Reading an antibody interface on a DUF3253 domain, one mutation at a time

The feature to notice first on this target is an arginine that sits just past the end of a helix, followed at once by a serine and a proline. It offers a positive charge and a long side chain beside a helix face lined mostly with small, greasy residues. An antibody that binds here has to satisfy both surfaces.

The target is a bacterial DUF3253 domain-containing protein, and the binder is an antibody Fv, a heavy-chain and a light-chain variable domain. Every structure described here is a model, and every verdict on binding is a prediction computed from such a model, not a laboratory measurement. Residues are numbered sequentially along each chain shown.

Target sequence: MTVAARETALALLASRSPDATVCPSEVARAIAPKEAWRDAMPLVHAAIDGLVEEGQVRLSWKGRPLAVRDGPYRIGRATPPS

Starting design: VH: QVQLQESGPGLVAPSQSLSITCTVSGFSLTDLGVNWVRQPPGKGLEWLGMIYLDGDTSYNSALKSRLSISKDNSKSQVFLKMNSLHTDDTARYYCARVGAGGLDYWGQGTTLTVSS VL: DIVLTQSPASLSASVGETVTITCRASGNINNNLAWYQQKQGKSPQLLVYYASILADGVPSRFSGSGSGTQYSLKINSLQPDDFGSYYCQHGYGSSLTFGGGTKLEIK

The arginine is target Arg16, with Ser15 before it and Ser17 and Pro18 after. In the starting model, heavy-chain Tyr52 lies across all four, Leu53 packs on Ser15 and Arg16, and Asp54 hydrogen-bonds to Ser17. Heavy-chain Leu32, Val98 and Ala100 cover the helix at Ala11, Ala14 and Glu7. The light chain holds the other side: Tyr49 on Glu7, Tyr50 on Gln56, Tyr92 on Leu10 and Ala14, and Gly93 at Arg77. Each round below changes the current lead, which is replaced only when a variant is predicted to do better.

1. The mutation is light-chain Gly93→Asp. Gly93 has no side chain, and its backbone hydrogen-bonds to target Arg77. Introducing Gly93→Asp is predicted to lower binding to the target by a wide margin, so the current lead stays. The model finds no trustworthy placement for the variant, so no new contacts can be read. An acid near an arginine sounds attractive, but the likelier issue is size: any side chain here takes up room that glycine leaves free.

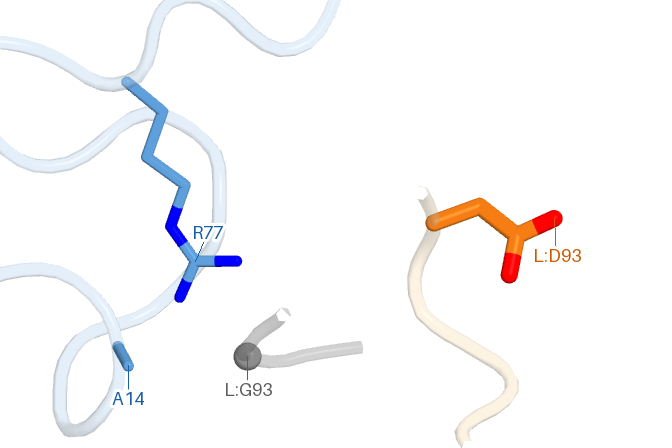
Light-chain Gly93→Asp laid onto the earlier design's pose, with the old side chain in gray, the new one in orange and target residues Ala14 and Arg77 in blue. In every panel, a dashed line is a polar contact in that particular model; a bond that most other predictions lack is treated as absent in the text.

2. Two heavy-chain mutations come together: Asp31→Asn + Tyr52→Phe. Asp31 only grazes target Leu12 and Ser15, while Tyr52 packs along Ser15, Arg16, Ser17 and Pro18. A quick pass on the pair: it seems, by prediction, to hurt binding, and the lead is kept. The variant's pose is too uncertain to show what replaced those contacts. Phenylalanine keeps the ring and loses only the hydroxyl, which may matter in this polar stretch, but the pair cannot be split.

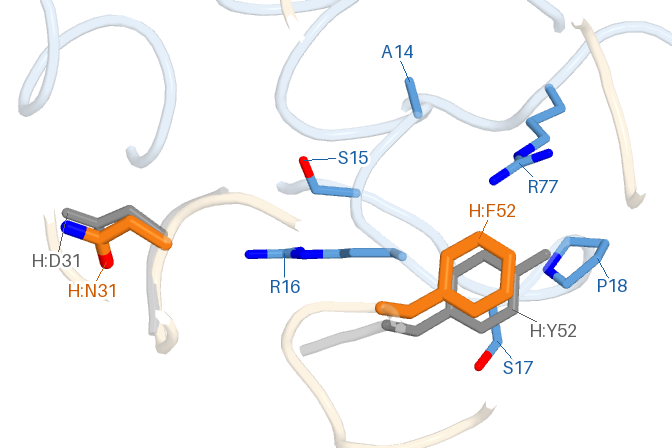
Heavy-chain Tyr52→Phe and Asp31→Asn, with target residues Ala14, Ser15, Arg16, Ser17, Pro18 and Arg77.

3. This round returns to light-chain Gly93, now as Gly93→Tyr. The residue at stake is the same glycine, held to target Arg77 through its backbone. The binder bearing Gly93→Tyr is predicted to underperform the current lead, which remains in place. Again the modelled complex is not reliable enough to list contacts. Tyrosine is large and uncharged where aspartate was small and acidic, so the shared problem is plausibly the presence of a side chain at all.

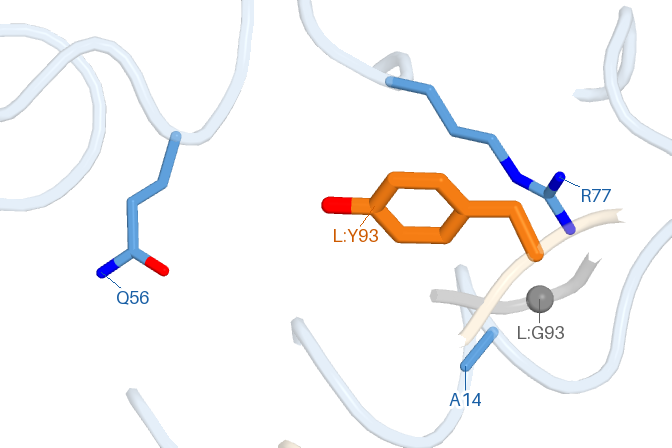
Light-chain Gly93→Tyr, with target residues Ala14, Gln56 and Arg77.

4. The heavy chain takes Tyr52→Val + Asp56→Leu. Tyr52 is the broad contact over target residues Ser15 to Pro18, and Asp56 lightly touches Ser17. Introducing Tyr52→Val + Asp56→Leu is predicted to lower binding to the target greatly, and the lead does not change. No dependable pose emerges. Valine is much smaller than tyrosine and has no ring, so it probably cannot cover the same stretch. How much the loss of the acid at 56 adds is unknown.

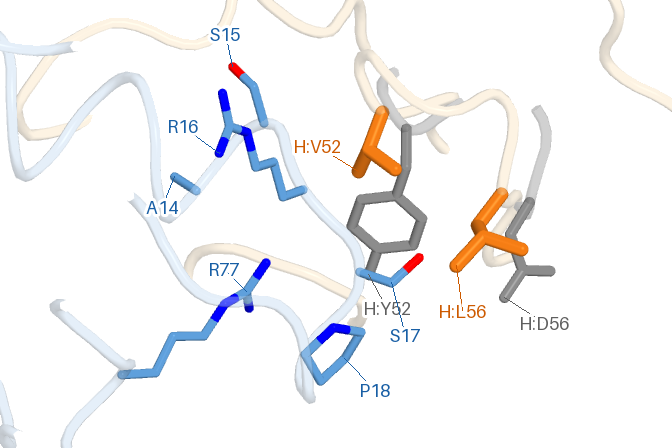
Heavy-chain Tyr52→Val and Asp56→Leu laid onto the earlier design's pose, with target residues Ala14, Ser15, Arg16, Ser17, Pro18 and Arg77.

5. Next is heavy-chain Asp56→Gly + Val98→Leu. Asp56 sits at the edge near target Ser17, and Val98 packs on Ala14 of the helix. A quick pass on the two: they seem, in the prediction, to hurt binding, so the lead stands. The model does not commit to a binding arrangement. Glycine removes the acid near Ser17 and leucine is bulkier than valine against the helix; either could contribute, and this round does not say which.

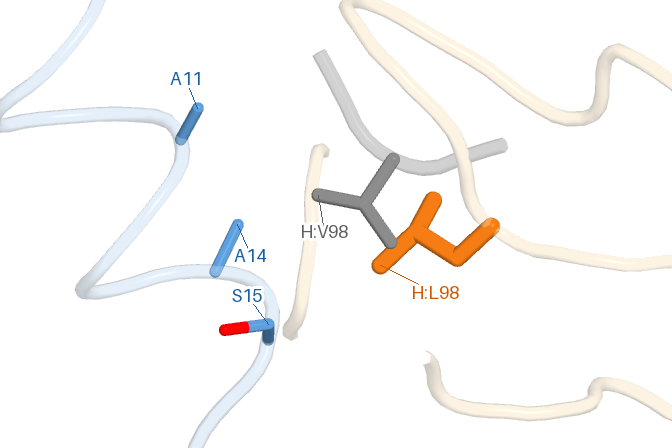
Heavy-chain Val98→Leu, with target residues Ala11, Ala14 and Ser15.

6. One mutation falls in each chain: heavy-chain Gly99→Trp + light-chain Tyr50→Ile. Gly99 skims target Ala11 and Ala14, and Tyr50 packs on Gln56. The binder bearing both is predicted to underperform the current lead by a large margin, and the lead is retained. Its placement on the target is unresolved. Tryptophan is the largest side chain there is, and a spot filled by glycine may have no space for it. The part played by isoleucine stays open.

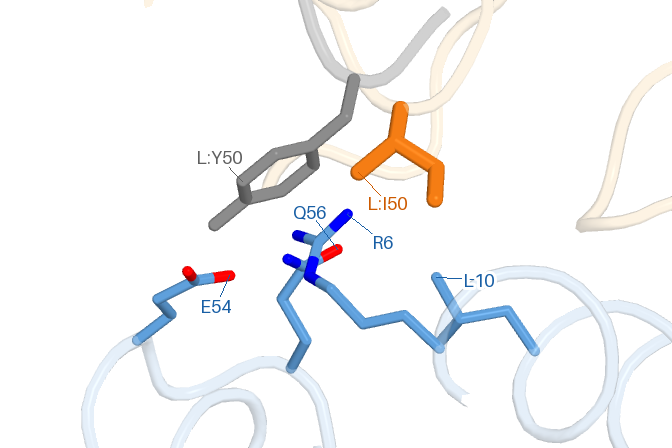
Light-chain Tyr50→Ile, with target residues Arg6, Leu10, Glu54 and Gln56.

7. Again both chains change: heavy-chain Asp54→Glu + light-chain Tyr50→Leu. Asp54 hydrogen-bonds to target Ser17, and Tyr50 packs on Gln56. Introducing the pair is predicted to raise binding to the target, and this variant becomes the current lead. Glu54 keeps the bond to Ser17, adds one to that residue's backbone, and packs on Arg16 and Ser17. Leu50 still packs on Gln56. Elsewhere, heavy-chain Asp56 now hydrogen-bonds to Ser17, and light-chain Asn30 bonds to the backbone of Gly55 and, through its own backbone, to Gln56. Glutamate's extra length probably helps an acid reach the positive Arg16, though the two mutations were not tested apart.

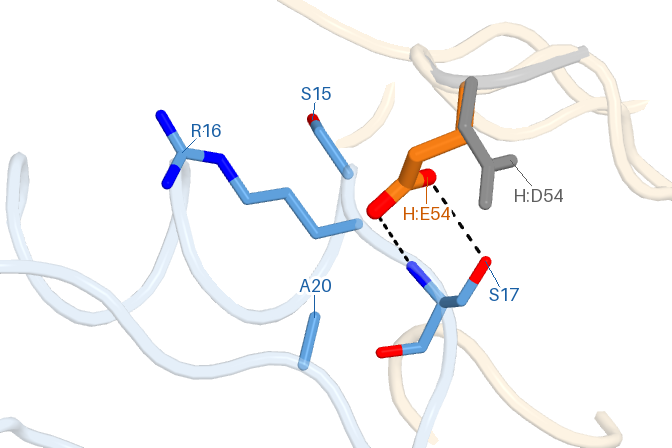
Heavy-chain Asp54→Glu, with target residues Ser15, Arg16, Ser17 and Ala20.

8. On this new lead, the mutation is heavy-chain Gly99→Glu. Gly99 lies close to target Leu10, Ala11 and Ala14 but makes only slight contact. A quick pass on Gly99→Glu: it seems, by prediction, to hurt binding badly, and the lead is unchanged. No contacts can be trusted in the variant's model. The likely trouble is a long side chain placed where there was none.

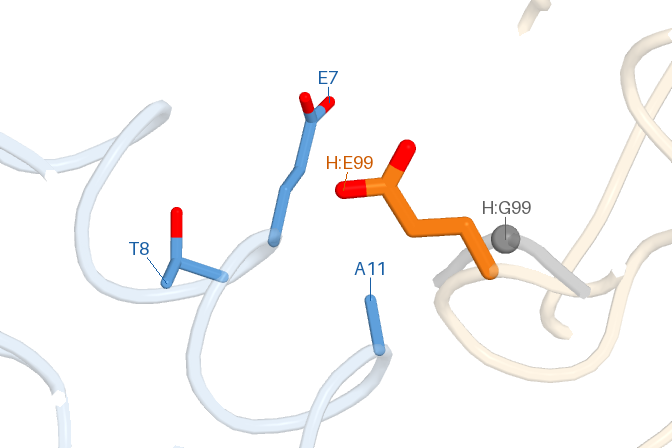
Heavy-chain Gly99→Glu laid onto the earlier design's pose, with target residues Glu7, Thr8 and Ala11.

9. The heavy chain takes Met50→Leu + Ala100→Asp. Met50 just reaches target Ala14, while Ala100 packs on Glu7 and Leu10. The binder bearing these mutations is predicted to fall far short of the current lead, which carries on. The model offers no firm view of how it would sit. Aspartate puts a negative charge beside the negative Glu7, and like charges repel, which is a reasonable suspicion rather than a proven cause, since Met50 changed too.

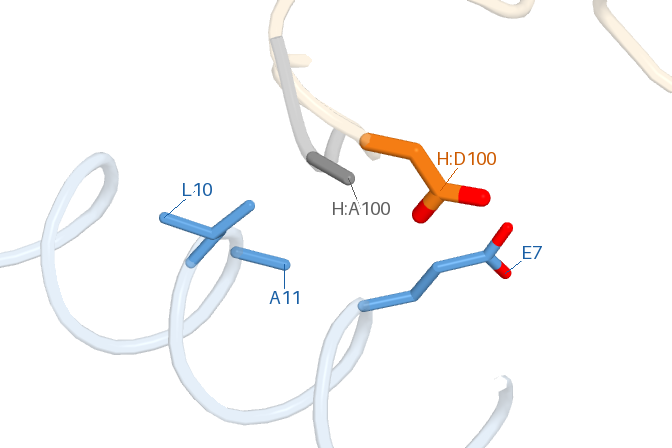
Heavy-chain Ala100→Asp laid onto the earlier design's pose, with target residues Glu7, Leu10 and Ala11.

10. Two more heavy-chain mutations arrive together: Leu32→Val + Tyr52→Gln. Leu32 packs on target Ala11, and Tyr52 still spans Ser15 through Pro18. Introducing Leu32→Val + Tyr52→Gln is predicted to lower binding to the target sharply, so nothing is carried forward. The resulting pose is too doubtful to interpret. Glutamine is polar but has no ring, so it probably covers this surface less well than tyrosine; valine's smaller size may also cost something at Ala11.

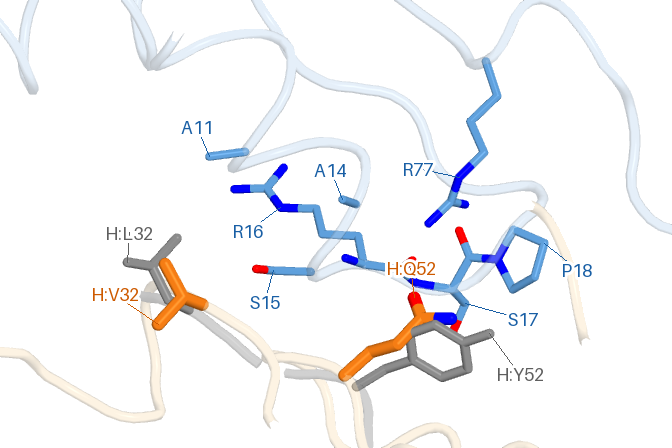
Heavy-chain Tyr52→Gln and Leu32→Val laid onto the earlier design's pose, with target residues Ala11, Ala14, Ser15, Arg16, Ser17, Pro18 and Arg77.

11. Heavy-chain Gly99→Leu puts a greasy side chain beside target Leu10, Ala11 and Ala14, which the glycine only brushes. A quick pass on Gly99→Leu: it seems, in the prediction, to hurt binding severely, and the lead holds. The model cannot place the variant with any assurance. Leucine matches the greasy character of the helix, so polarity is unlikely to be the main obstacle at this position; size is the simpler explanation.

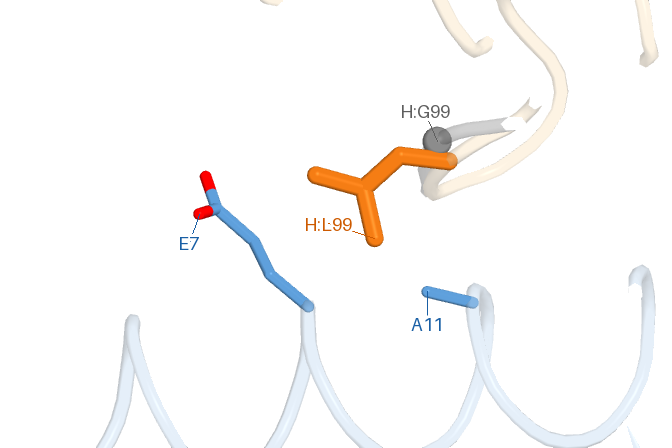
Heavy-chain Gly99→Leu laid onto the earlier design's pose, with target residues Glu7 and Ala11.

12. The light chain takes Ile53→Asn. Ile53 is at the margin, in faint contact with target Arg6. The binder bearing Ile53→Asn is predicted to outperform the current lead, and it takes over that role. Asn53 touches Arg6 just as faintly as isoleucine did, so the contacts do not explain the gain. A polar side chain may simply be more at home than a greasy one beside a charged residue.

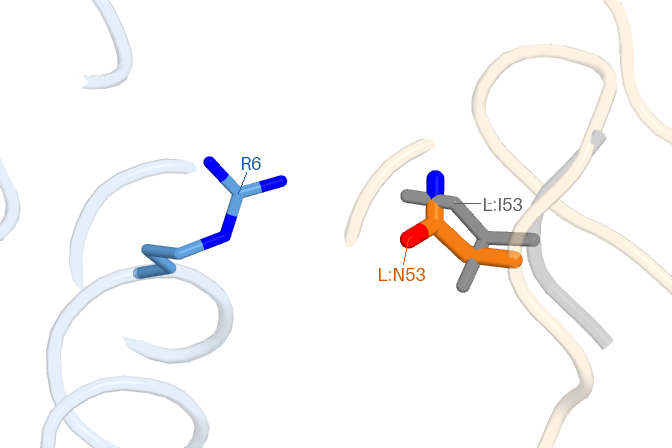
Light-chain Ile53→Asn, with target residue Arg6.

13. Heavy-chain Gly99→Trp returns, this time by itself. As before, the glycine sits near target Leu10, Ala11 and Ala14 with little real contact. Introducing Gly99→Trp is predicted to lower binding to the target drastically, and the lead is kept. No credible pose is available. Here tryptophan has no partner to share the blame, so it is enough to account for a large predicted loss, most likely through its bulk.

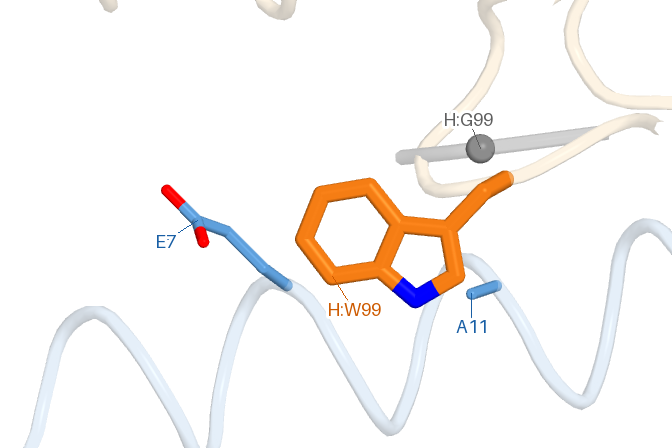
Heavy-chain Gly99→Trp, with target residues Glu7 and Ala11.

14. This round pairs heavy-chain Tyr52→Arg with light-chain Leu50→His. Tyr52 packs on target Ser15, Arg16, Ser17 and Pro18; Leu50 packs on Gln56. A quick pass on Tyr52→Arg + Leu50→His: the pair seems, by prediction, to hurt binding heavily, and the lead survives. How the variant would dock is left unclear. Arginine would bring a positive charge up to the positive Arg16, a probable source of repulsion, but histidine's share cannot be separated.

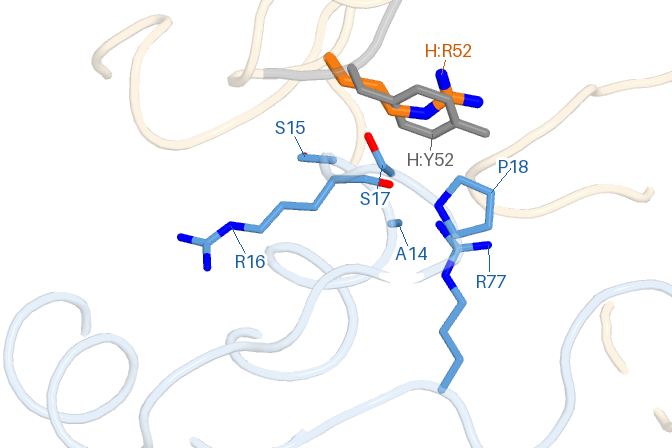
Heavy-chain Tyr52→Arg, with target residues Ala14, Ser15, Arg16, Ser17, Pro18 and Arg77.

15. Heavy-chain Tyr52→His is joined by light-chain Ile29→Phe. Tyr52 holds its usual place over target Ser15 to Pro18, and Ile29 lightly touches Pro81. The binder bearing the two mutations is predicted to underperform the current lead by a wide margin, so both are dropped. The modelled pose gives nothing solid to read. Histidine is aromatic but smaller than tyrosine, so it may cover less of the surface. Phenylalanine at 29 could matter as well.

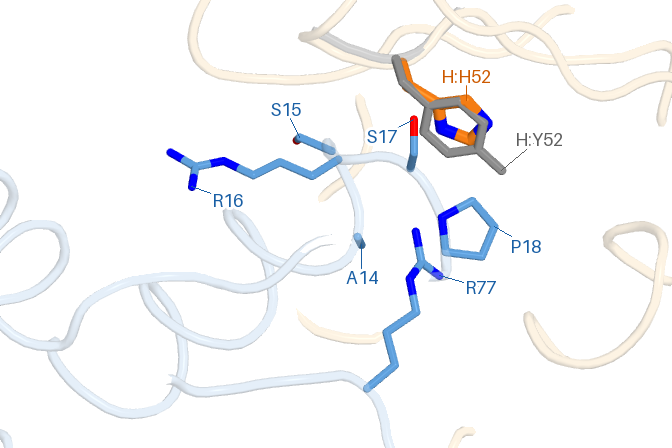
Heavy-chain Tyr52→His laid onto the earlier design's pose, with target residues Ala14, Ser15, Arg16, Ser17, Pro18 and Arg77.

16. The mutations are heavy-chain Gly33→Arg + light-chain Ser94→Tyr. The backbone of Gly33 hydrogen-bonds to target Ser15, and Ser94 makes marginal contact with Pro18. Introducing both is predicted to lower binding to the target by a large amount, and the lead remains. The variant cannot be positioned with confidence. Both replacements are much larger than the residues they displace, so crowding is a fair guess, with no way to say which matters more.

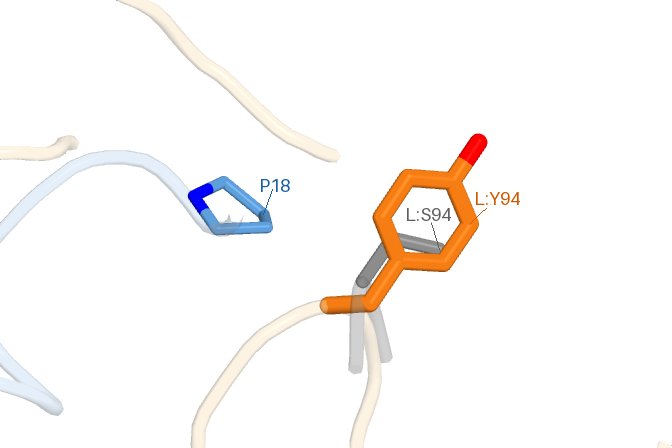
Light-chain Ser94→Tyr laid onto the earlier design's pose, with target residue Pro18.

17. The light chain takes Tyr92→Val. In the starting model Tyr92 packed on target Leu10 and Ala14, but in the current lead it has only a weak touch on Leu10. A quick pass on Tyr92→Val: it seems, in the prediction, to help binding, and the variant becomes the lead. Val92 lightly touches Ala14 and Arg77, and light-chain Asn32 gains a hydrogen bond to Gln56. With so little contact to lose, the smaller side chain probably costs little, and the new bond may account for some of the gain.

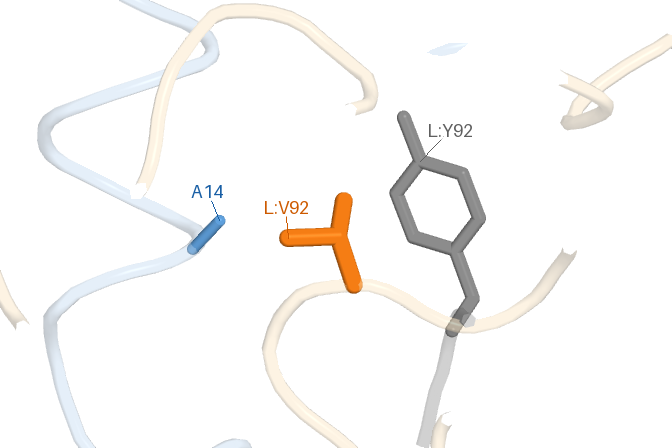
Light-chain Tyr92→Val, with the old binder laid onto the new pose and target residue Ala14.

18. The heavy chain takes Asp31→Thr + Leu53→Ile. Asp31 grazes target Leu12 and Ser15; Leu53 packs on Ser15 and Arg16 and shares a backbone-to-backbone hydrogen bond with Ser15. The binder bearing Asp31→Thr + Leu53→Ile is predicted to outperform the current lead and replaces it. Both positions keep the contacts they had, while heavy-chain Tyr52 and Val98 gain packing on Ser15. Isoleucine is as large and greasy as leucine, which fits with the contacts surviving, but the gain belongs to the pair.

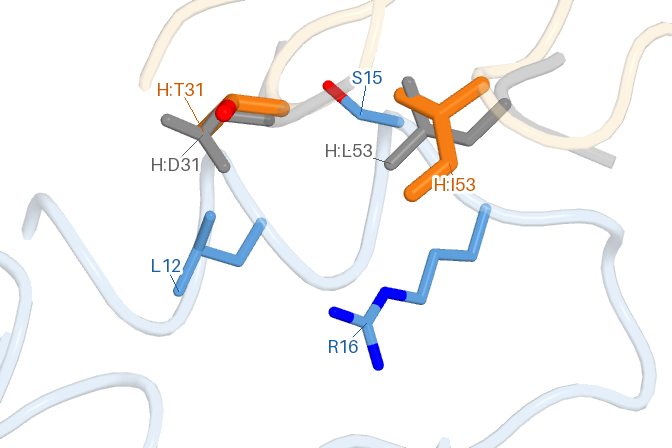
Heavy-chain Leu53→Ile and Asp31→Thr, with target residues Leu12, Ser15 and Arg16.

The design from round 18 is the overall best, and it is predicted to bind far better than the starting design. It carries heavy-chain Asp31→Thr, Leu53→Ile and Asp54→Glu, and light-chain Tyr50→Leu, Ile53→Asn and Tyr92→Val.

Best design: VH: QVQLQESGPGLVAPSQSLSITCTVSGFSLTTLGVNWVRQPPGKGLEWLGMIYIEGDTSYNSALKSRLSISKDNSKSQVFLKMNSLHTDDTARYYCARVGAGGLDYWGQGTTLTVSS VL: DIVLTQSPASLSASVGETVTITCRASGNINNNLAWYQQKQGKSPQLLVYLASNLADGVPSRFSGSGSGTQYSLKINSLQPDDFGSYYCQHGVGSSLTFGGGTKLEIK

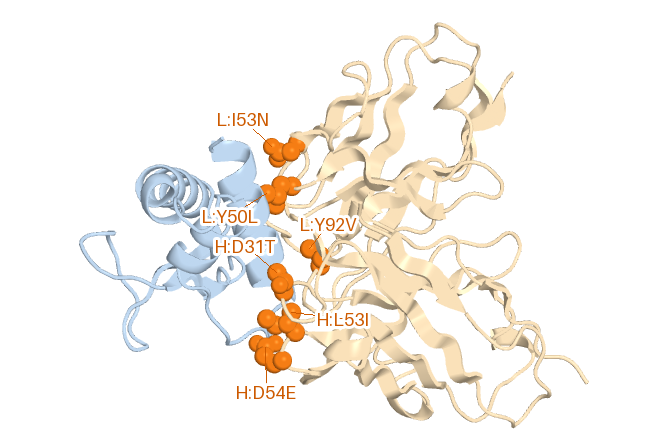
The whole final complex, with the target in pale blue, the binder in pale orange and the side chains that differ from the start shown as orange spheres.

What does this target want from a binder? Around Arg16, the predictions favor heavy-chain Tyr52 backed by an acid at 54. Phenylalanine, valine, glutamine, arginine and histidine at 52 all appeared in losing variants. Each had a partner, so the case for tyrosine is strong but not airtight. Glutamate at 54 touches both Arg16 and Ser17, and a greasy residue at 53 packs beside it. Keeping Asp56, which hydrogen-bonds to Ser17, also looks wise, though its replacements were never tested alone.

Against the helix, the predictions favor small residues. Heavy-chain Gly99 is the clearest case: glutamate, leucine and tryptophan each brought a large predicted loss on their own. Val98 and Ala100 suit Ala14, Ser15, Glu7 and Leu10, and an acid facing Glu7 is best avoided, with the caution that changes at both positions were tested only in pairs. Gly33 probably deserves the same protection.

On the light chain, Gly93 should stay glycine so that its backbone can meet Arg77; both single replacements were predicted to lose. Asn30, Asn32 and Tyr49 supply hydrogen bonds to Gly55, Gln56 and Glu7. Leucine at 50 packs well on Gln56, but its benefit was seen only alongside Glu54. At the lightly touching positions 53 and 92, asparagine and valine were each favored on their own. Overall, the predictions favor a tyrosine and an acid for the arginine corner, little bulk against the helix, and glycine where the backbone does the work.